# Mutating a nanobody against a Nocardiaceae acyl carrier protein

The target, an acyl carrier protein from Nocardiaceae: MSETLAGVADIATAFGSATGISRDLRPDDSLTKDLGIDSIASIEMMGLLESRFGVNLIDNPRIVGTETVLQLVDLINDLQTGRVA

The starting nanobody (VHH): EVQLLESGGGLVQPGGSLRLSCAASGRTSSLLAMGWFRQAPGKGREFVATITLIFGITYYGDSVKGRFTISRDNSKNTAYLQMNSLRAEDTAVYYCAAATRATYDYSNPSDYDYWGQGTQVTVSS

Predicted complex (target, then binder):
């Protein structure tokens, strides 16, 4: 149960692994403006989250519109829900 | 199998502005970034700007930083280049380019897999 839903902390873990930076994240933090991720770190974060939750993010058209930590959380959880159906 | 179509080029006076558009069609799901290069007569292609399609991370060439802004429209697979405070040295053919892999800074033409046909920008009084 707990390992199928994403939260802000899961995004923070992936961010830390991709960048080496440990910090608390807020739901409204912008991935690029507030967290400052670069192109390579963004792909690494997506790969970690894909592996953790068993979802496909990089090839999903909805990733293009994702700007905030919360939007990324919501996308992952939507994909988890639709995947099981 | 991606096609890129530029538009928005033209003639403008120094200090003026233009907005270029690049629309991607075909198998666009593999694209990770779209950007612009320019080529003046007798010169090689110069990096202008690139935006990543995942999260909208932007990269700019030094000669345009602060004057040009790249953006994207997620619903149309389209990148835009807003060019402000134009100078005579901005005169060139502007080429849209698209990449299927992430790179460090997108500044090399070899980083890009697909290219448009180019649109002329002329800055002249």
């Amino acid at each position: 149960m707990s390992e199928t839903l994403a939260g802000v902390a899961d995004i923070a873990t992936a961010f830390g692994s991709a960048t080496g930076i440990s910090r608390d994240l807020r739901p409204d933090d912008s991935l690029t403006k507030d967290l400052g991720i670069d192109s390579i770190a963004s792909i690494e974060m997506m790969g970690l989250l894909e592996s953790r939750f068993g979802v496909n993010l990089i090839d999903n058209p909805r990733i293009v519109g994702t700007e905030t930590v919360l939007q990324l959380v919501d996308l992952i959880n939507d994909l988890q829900t639709g995947r099981v159906a | 199998e991606v096609q890129l179509l530029e538009s928005g080029g033209g003639l403008v006076q120094p200090g003026g502005s233009l907005r270029l558009s690049c629309a991607a069609s075909g198998r666009t799901s593999s694209l990770l970034a779209m950007g612009w290069f320019r080529q003046a007569p007798g010169k090689g292609r110069e990096f202008v700007a690139t935006i990543t399609l995942i999260f909208g991370i932007t990269y700019y060439g030094d000669s345009v930083k602060g004057r040009f802004t790249i953006s994207r429209d997620n619903s149309k697979n389209t990148a835009y280049l807003q060019m402000n405070s134009l100078r005579a040295e901005d005169t060139a053919v502007y080429y849209c380019a698209a990449a299927t892999r992430a790179t460090y800074d997108y500044s090399n033409p070899s980083d890009y897999d697909y290219w448009g046909q180019g649109t002329q920008v002329t800055v002249s009084s």

The site ran from the target's Leu31–Asp38 region, along the helix bearing Ser39, Ile40, Ser42, Ile43 and Met46, to the stretch from Ile58 to Thr66. At the start, the binder's CDR2 residues Ile54, Phe55 and Ile57 lay against this largely nonpolar surface. Its Tyr59 and Tyr106 hydrogen-bonded to target Ser39, while framework Arg72 and Asn74 met target Val64.

Every structure and change in binding here was computed, not measured. Numbering is sequential along each chain, without an antibody scheme. All mutations were in the binder, and "the parent" means the best design at that point.

## 1. Y106S

For Y106S, the predicted binding verdict was unfavorable. In CDR3, Tyr106 had rested against target Ser39 and hydrogen-bonded to it, and the variant could not be placed reliably. Serine keeps a hydroxyl, but probably held it too close to the backbone to reach.

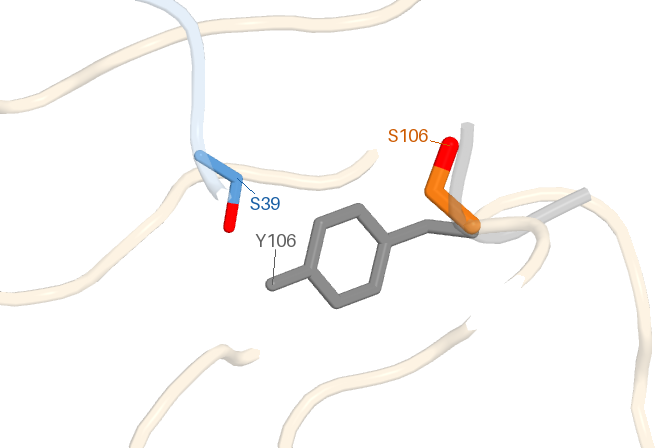
Y106S laid onto the parent's pose near target Ser39, with the old side chain gray, the new one orange and target residues blue. Dashes in these pictures mark polar contacts in a single prediction; a bond that most other predictions lack is treated as absent in the text.

## 2. L32F + Y59G

My read on L32F + Y59G was a probable loss in affinity. Leu32 in CDR1 had only grazed target Ile43 and Ile58, while Tyr59 in CDR2 bonded to the backbone of target Ser39. No trustworthy pose emerged, and either the added bulk or the missing tyrosine could have been responsible.

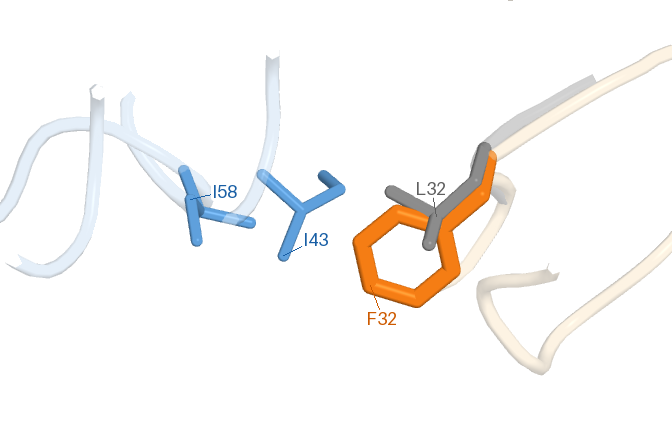
L32F laid onto the parent's pose, with target Ile43 and Ile58.

## 3. I57R

The I57R variant was predicted to bind less avidly than the parent. Ile57 had nestled against target Thr32, Ile37 and Asp38. Arginine might seem a natural partner for the aspartate, but the model found no convincing placement, so I suspect this spot preferred a nonpolar side chain.

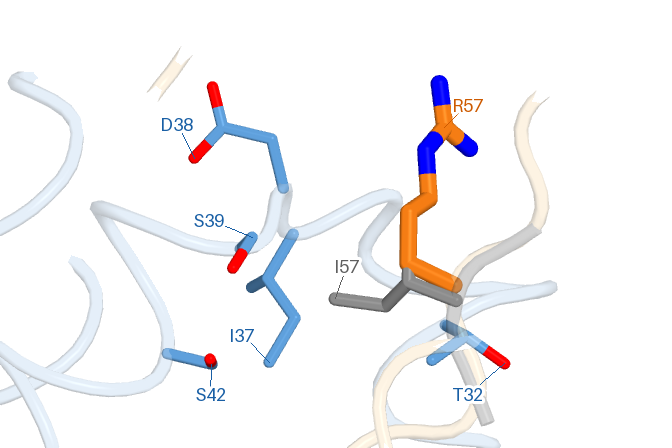
I57R laid onto the parent's pose, near target Thr32, Ile37, Asp38, Ser39 and Ser42.

## 4. I57Y

Under I57Y, the modelled interface became weaker. The pose was again uncertain, leaving nothing dependable in place of the isoleucine's contacts with target Thr32, Ile37 and Asp38. A broad, rigid ring may have fitted there less well than an aliphatic chain.

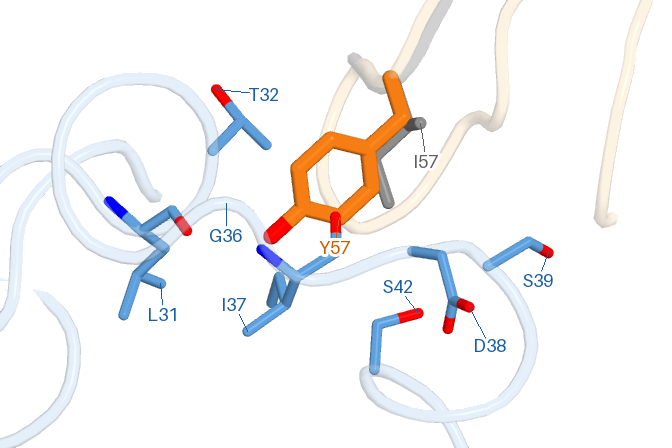
I57Y laid onto the parent's pose, near target Leu31, Thr32 and Gly36 through Ser39.

## 5. Y104N

The Y104N variant was expected to bind more tightly than the parent. Both tyrosine and asparagine merely brushed target Ile40, but the binder's nearby Ala102 now settled against that residue. Removing the ring perhaps let CDR3 sit closer. This design became the parent.

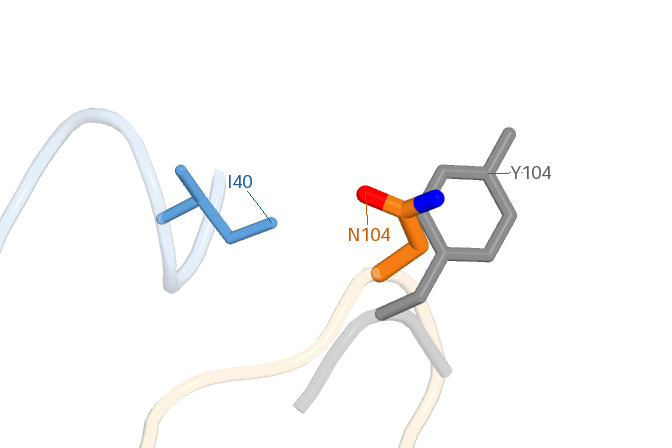
Y104N beside target Ile40.

## 6. Y106F

Looking at Y106F, the computed verdict was strongly unfavorable. Phenylalanine lacks the hydroxyl with which Tyr106 could bond to target Ser39, and no reliable pose was found. Taken with Y106S, this suggested that the parent needed both reach and a polar tip here.

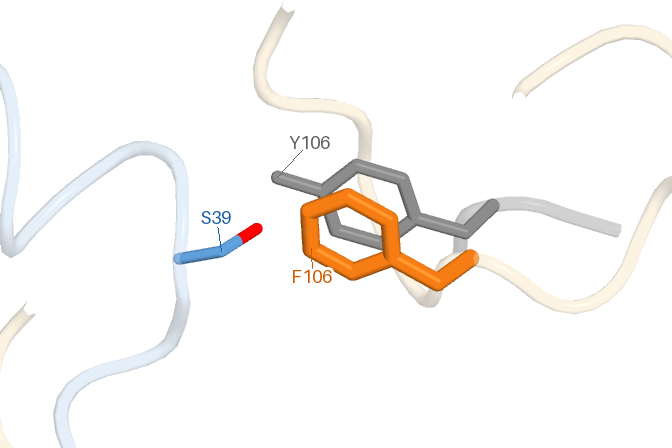
Y106F next to target Ser39.

## 7. L53Q

I read L53Q as a probable gain in affinity. Leu53 in CDR2 had skimmed target Val64, and glutamine made similarly light contact with Ile63 and Val64. The clearer changes were next door: binder Ile54 gained target Ser42 and Met46, while binder Phe55 lost target Thr66. The benefit may have come from reseating the loop. L53Q was carried forward.

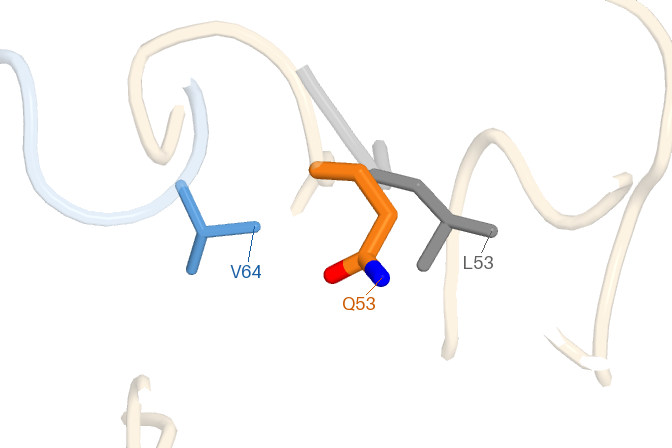
L53Q beside target Val64.

## 8. Q53E + T103E

Q53E + T103E was likely, by prediction, to bind less avidly than the parent. Both positions gained contact: Glu53 leaned on target Val64, and the backbone of Glu103 in CDR3 bonded to target Ser39. However, binder Ile54 lost target Ser42, Phe55 lost Ile63, and Tyr106 lost its bond to Ser39. Those losses apparently outweighed the gains, and extra negative charge may also have suited this acidic target poorly.

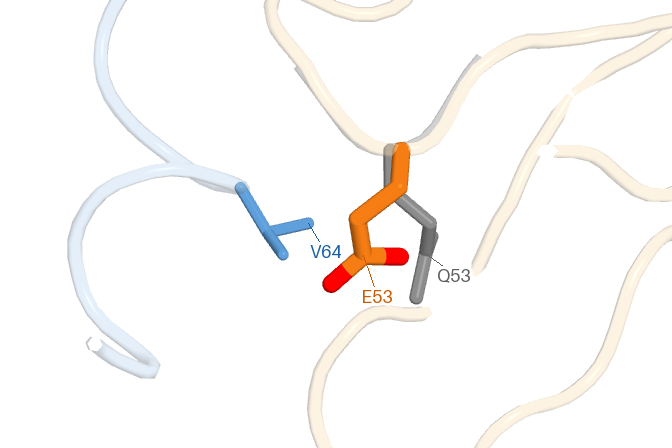
Q53E beside target Val64.

## 9. S30R + A99S

With S30R + A99S, the predicted interface grew stronger. Ser30 in CDR1 had made no lasting contact, whereas Arg30 lay against target Ile58 and bonded through its backbone to Asp59. Binder Ser29 also bonded to that aspartate, and Gln53 gained contact with target Ile63 and a backbone-to-backbone bond with Val64. Tyr106 lost its hold on target Ser39, so that contact seemed dispensable by now.

Position 99 in CDR3 stayed clear of the target. That made Arg30 the more obvious contributor, though the pair was not separated. Both mutations were kept.

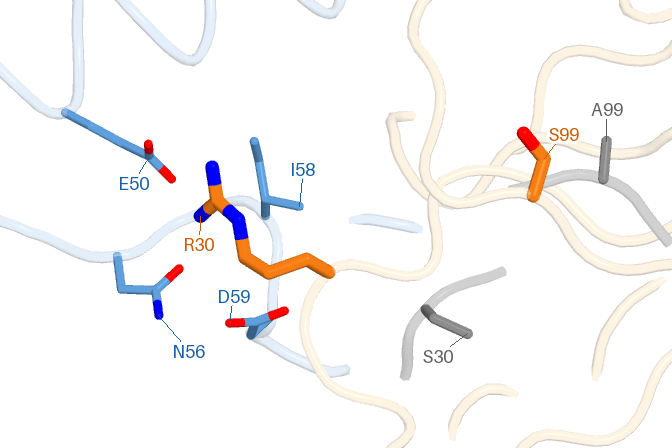
S30R and A99S, with target Glu50, Asn56, Ile58 and Asp59.

## 10. F55Y + T103N

F55Y + T103N was expected to bind far less tightly than the parent, and it yielded no credible pose. Phe55 had sat among target Leu31, Ile37, Ser42, Met46, Ile63, Thr66 and Leu72, with a backbone bond to Ile63. Burying a hydroxyl in such a greasy pocket is usually costly. That was my main suspect, although changing Thr103, whose backbone bonded to target Ser39, could have contributed.

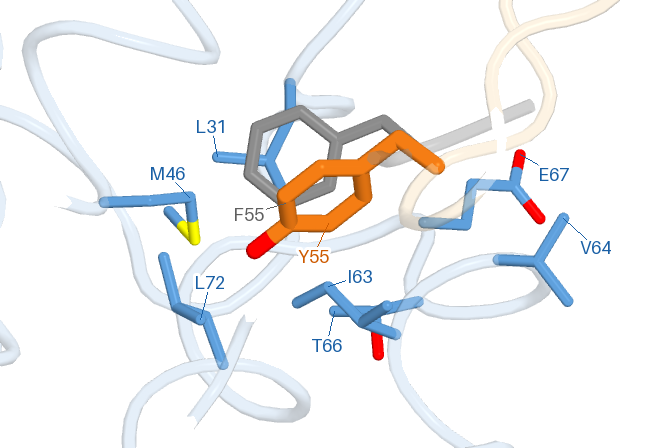
F55Y laid onto the parent's pose, among target Leu31, Met46, Ile63, Val64, Thr66, Glu67 and Leu72.

## 11. I57L + Y106R

The modelled verdict on I57L + Y106R was unfavorable. Leu57 kept the contacts with target Thr32 and Asp38 and added Ser39. Arg106 hydrogen-bonded to Ser39, which the tyrosine had by then only grazed, and binder Asn104 gained bonds to target Asp38 and the Ser39 backbone. These added contacts did not explain the loss.

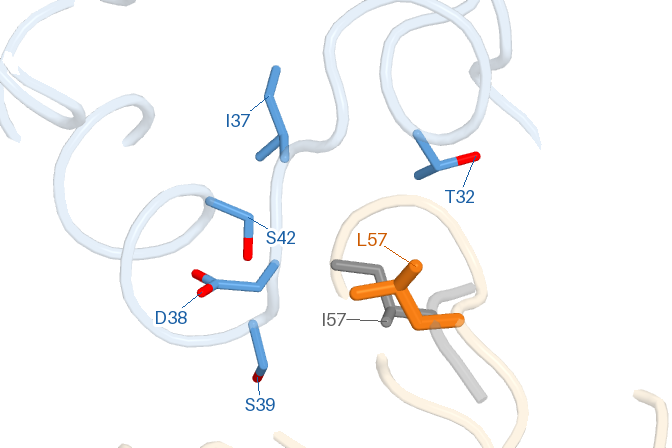
I57L near target Thr32, Ile37, Asp38, Ser39 and Ser42.

## 12. L32V + A102F

My read on L32V + A102F was a large predicted loss in affinity. Leu32 had lightly touched target Ile43 and Ile58, and Ala102 had done the same with Ile40 and Ile43. The variant had no dependable pose. A phenyl ring may have crowded the helix, but shortening Leu32 could also have mattered.

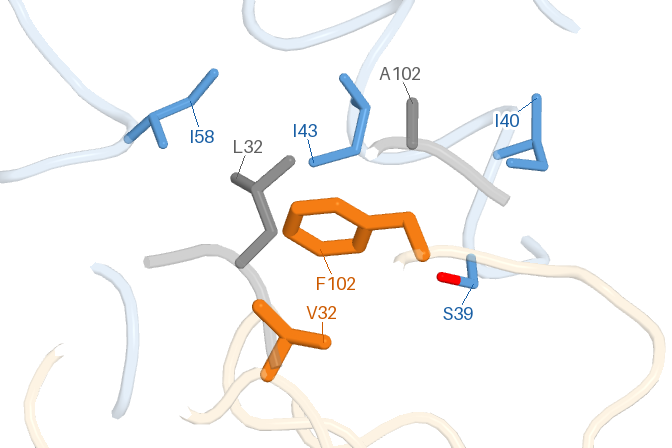
A102F and L32V, with target Ser39, Ile40, Ile43 and Ile58.

## 13. S29W + L32G

S29W + L32G was predicted to bind much less avidly than the parent. Neither new CDR1 residue held contact with the target. Binder Ser29 and Arg30 no longer bonded to target Asp59, and Gln53 lost both Ile63 and its bond to the Ile58 backbone. Binder Asn104 gained bonds to target Asp38 and Ser39, but these apparently could not offset releasing the other side of the site.

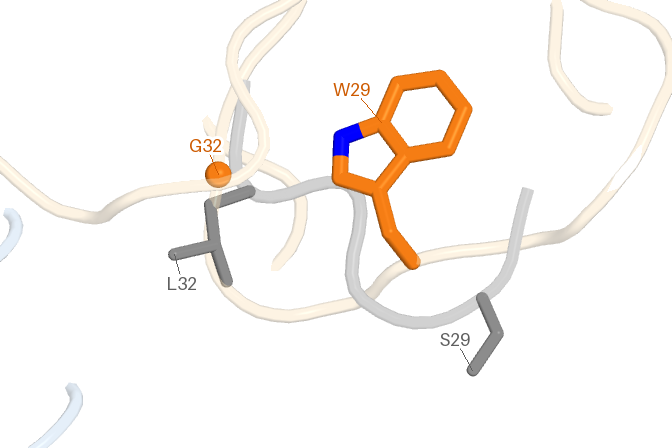
S29W and L32G, with the old binder laid onto the new pose and no target residue close enough to draw.

## 14. I57M + Y59E

Under I57M + Y59E, the computed interface became stronger. Met57 retained target Thr32 and Asp38 and also reached Ser39, while Glu59 gave up the tyrosine's bond to the Ser39 backbone. Binder Phe55 traded target Leu72 for Thr32, and Asn104 gained packing and a hydrogen bond with target Asp38.

Methionine's flexible, nonpolar chain plausibly suited the spot. Still, Leu57 had touched the same residues in a design that fared worse, so I could not credit either mutation alone. Both went into the new parent.

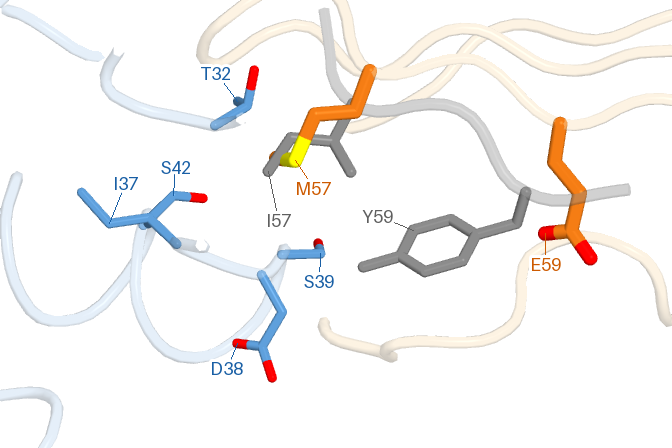
I57M and Y59E, with target Thr32, Ile37, Asp38, Ser39 and Ser42.

## 15. R30S + N104Y

The R30S + N104Y variant, which restored two starting residues, was expected to bind less tightly than the parent. Ser30 lost the arginine's contacts with target Ile58 and Asp59, and binder Ser29 let go of Asp59 too. Tyr104 still lay against target Asp38 and Ile40, but lacked the asparagine's bonds to Asp38 and the backbone of Ser39 and Ile40. Both edges of the interface probably suffered.

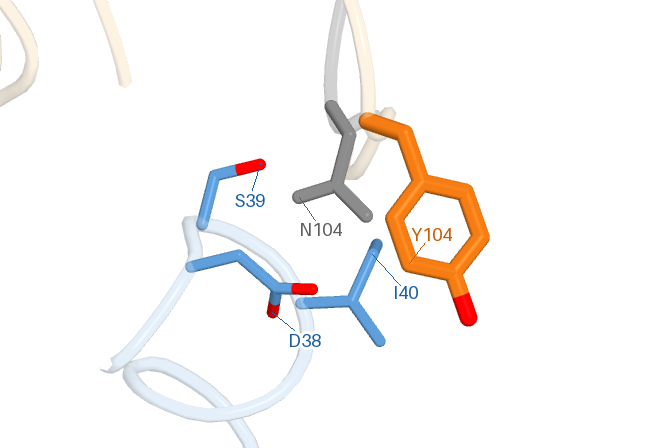
N104Y beside target Asp38, Ser39 and Ile40.

## 16. G56M

For G56M, the predicted verdict was strongly unfavorable. Gly56 in CDR2 had formed a backbone-to-backbone bond with target Val64, and methionine replaced this with side-chain contact. The backbone bonds from binder Gln53 to Val64 and from Phe55 to Ile63 also vanished, although Gln53 found target Asp59. Glycine probably permitted a close approach or a tight turn that a side chain disrupted.

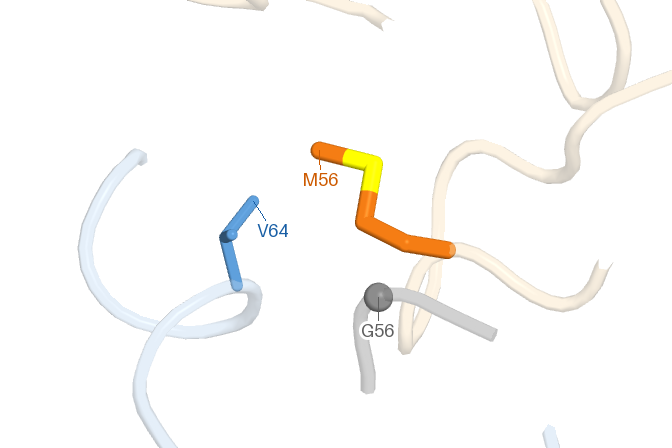
G56M beside target Val64.

## What this target wants from a binder

The best design was number 14, carrying S30R + L53Q + I57M + Y59E + A99S + Y104N. It had a confidently modelled interface and was predicted to bind far better than the start.

Its sequence: EVQLLESGGGLVQPGGSLRLSCAASGRTSRLLAMGWFRQAPGKGREFVATITQIFGMTEYGDSVKGRFTISRDNSKNTAYLQMNSLRAEDTAVYYCAASTRATNDYSNPSDYDYWGQGTQVTVSS

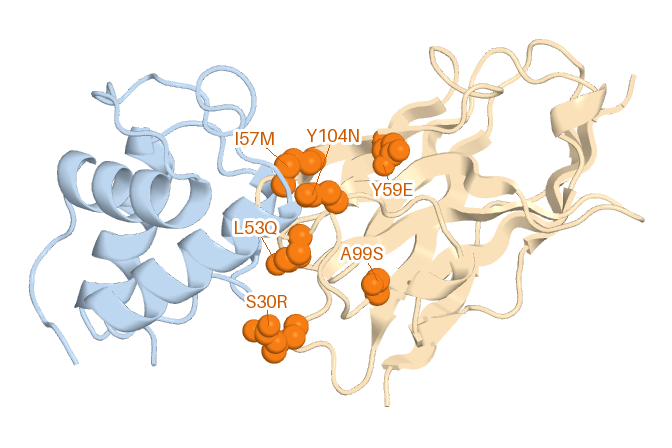
The final complex, with the target pale blue, the binder pale orange and side chains that differ from the start as orange spheres.

The predictions favored a nonpolar core in CDR2. Binder Ile54 covered target Ser42, Ile43, Met46 and Ile58, while Phe55 filled the pocket lined by Leu31, Ile37, Met46 and Ile63. Position 56 did best as glycine, joining Gln53 and Phe55 in backbone bonds to target Ile63 and Val64. Position 57 seemed to want an aliphatic chain, with methionine favored in the company of Glu59.

At the edges, they favored polar anchors. Binder Ser29 and Arg30 held target Asp59, with the arginine also covering Ile58. On the other side, the Thr103 backbone and a compact amide at 104 engaged target Asp38 through Ile40. Framework Arg72 and Asn74 rested against target Val64 and Pro61.

The predictions argued against methionine at 56, arginine or tyrosine at 57, and serine or phenylalanine at 106 while Tyr106 still held target Ser39. Paired mutations cast less certain doubt on a hydroxyl at 55, glutamates at 53 and 103, big rings at 29 and 102, and replacing Leu32. New contacts alone were a poor guide, since several designs gained them and were still predicted to bind more weakly.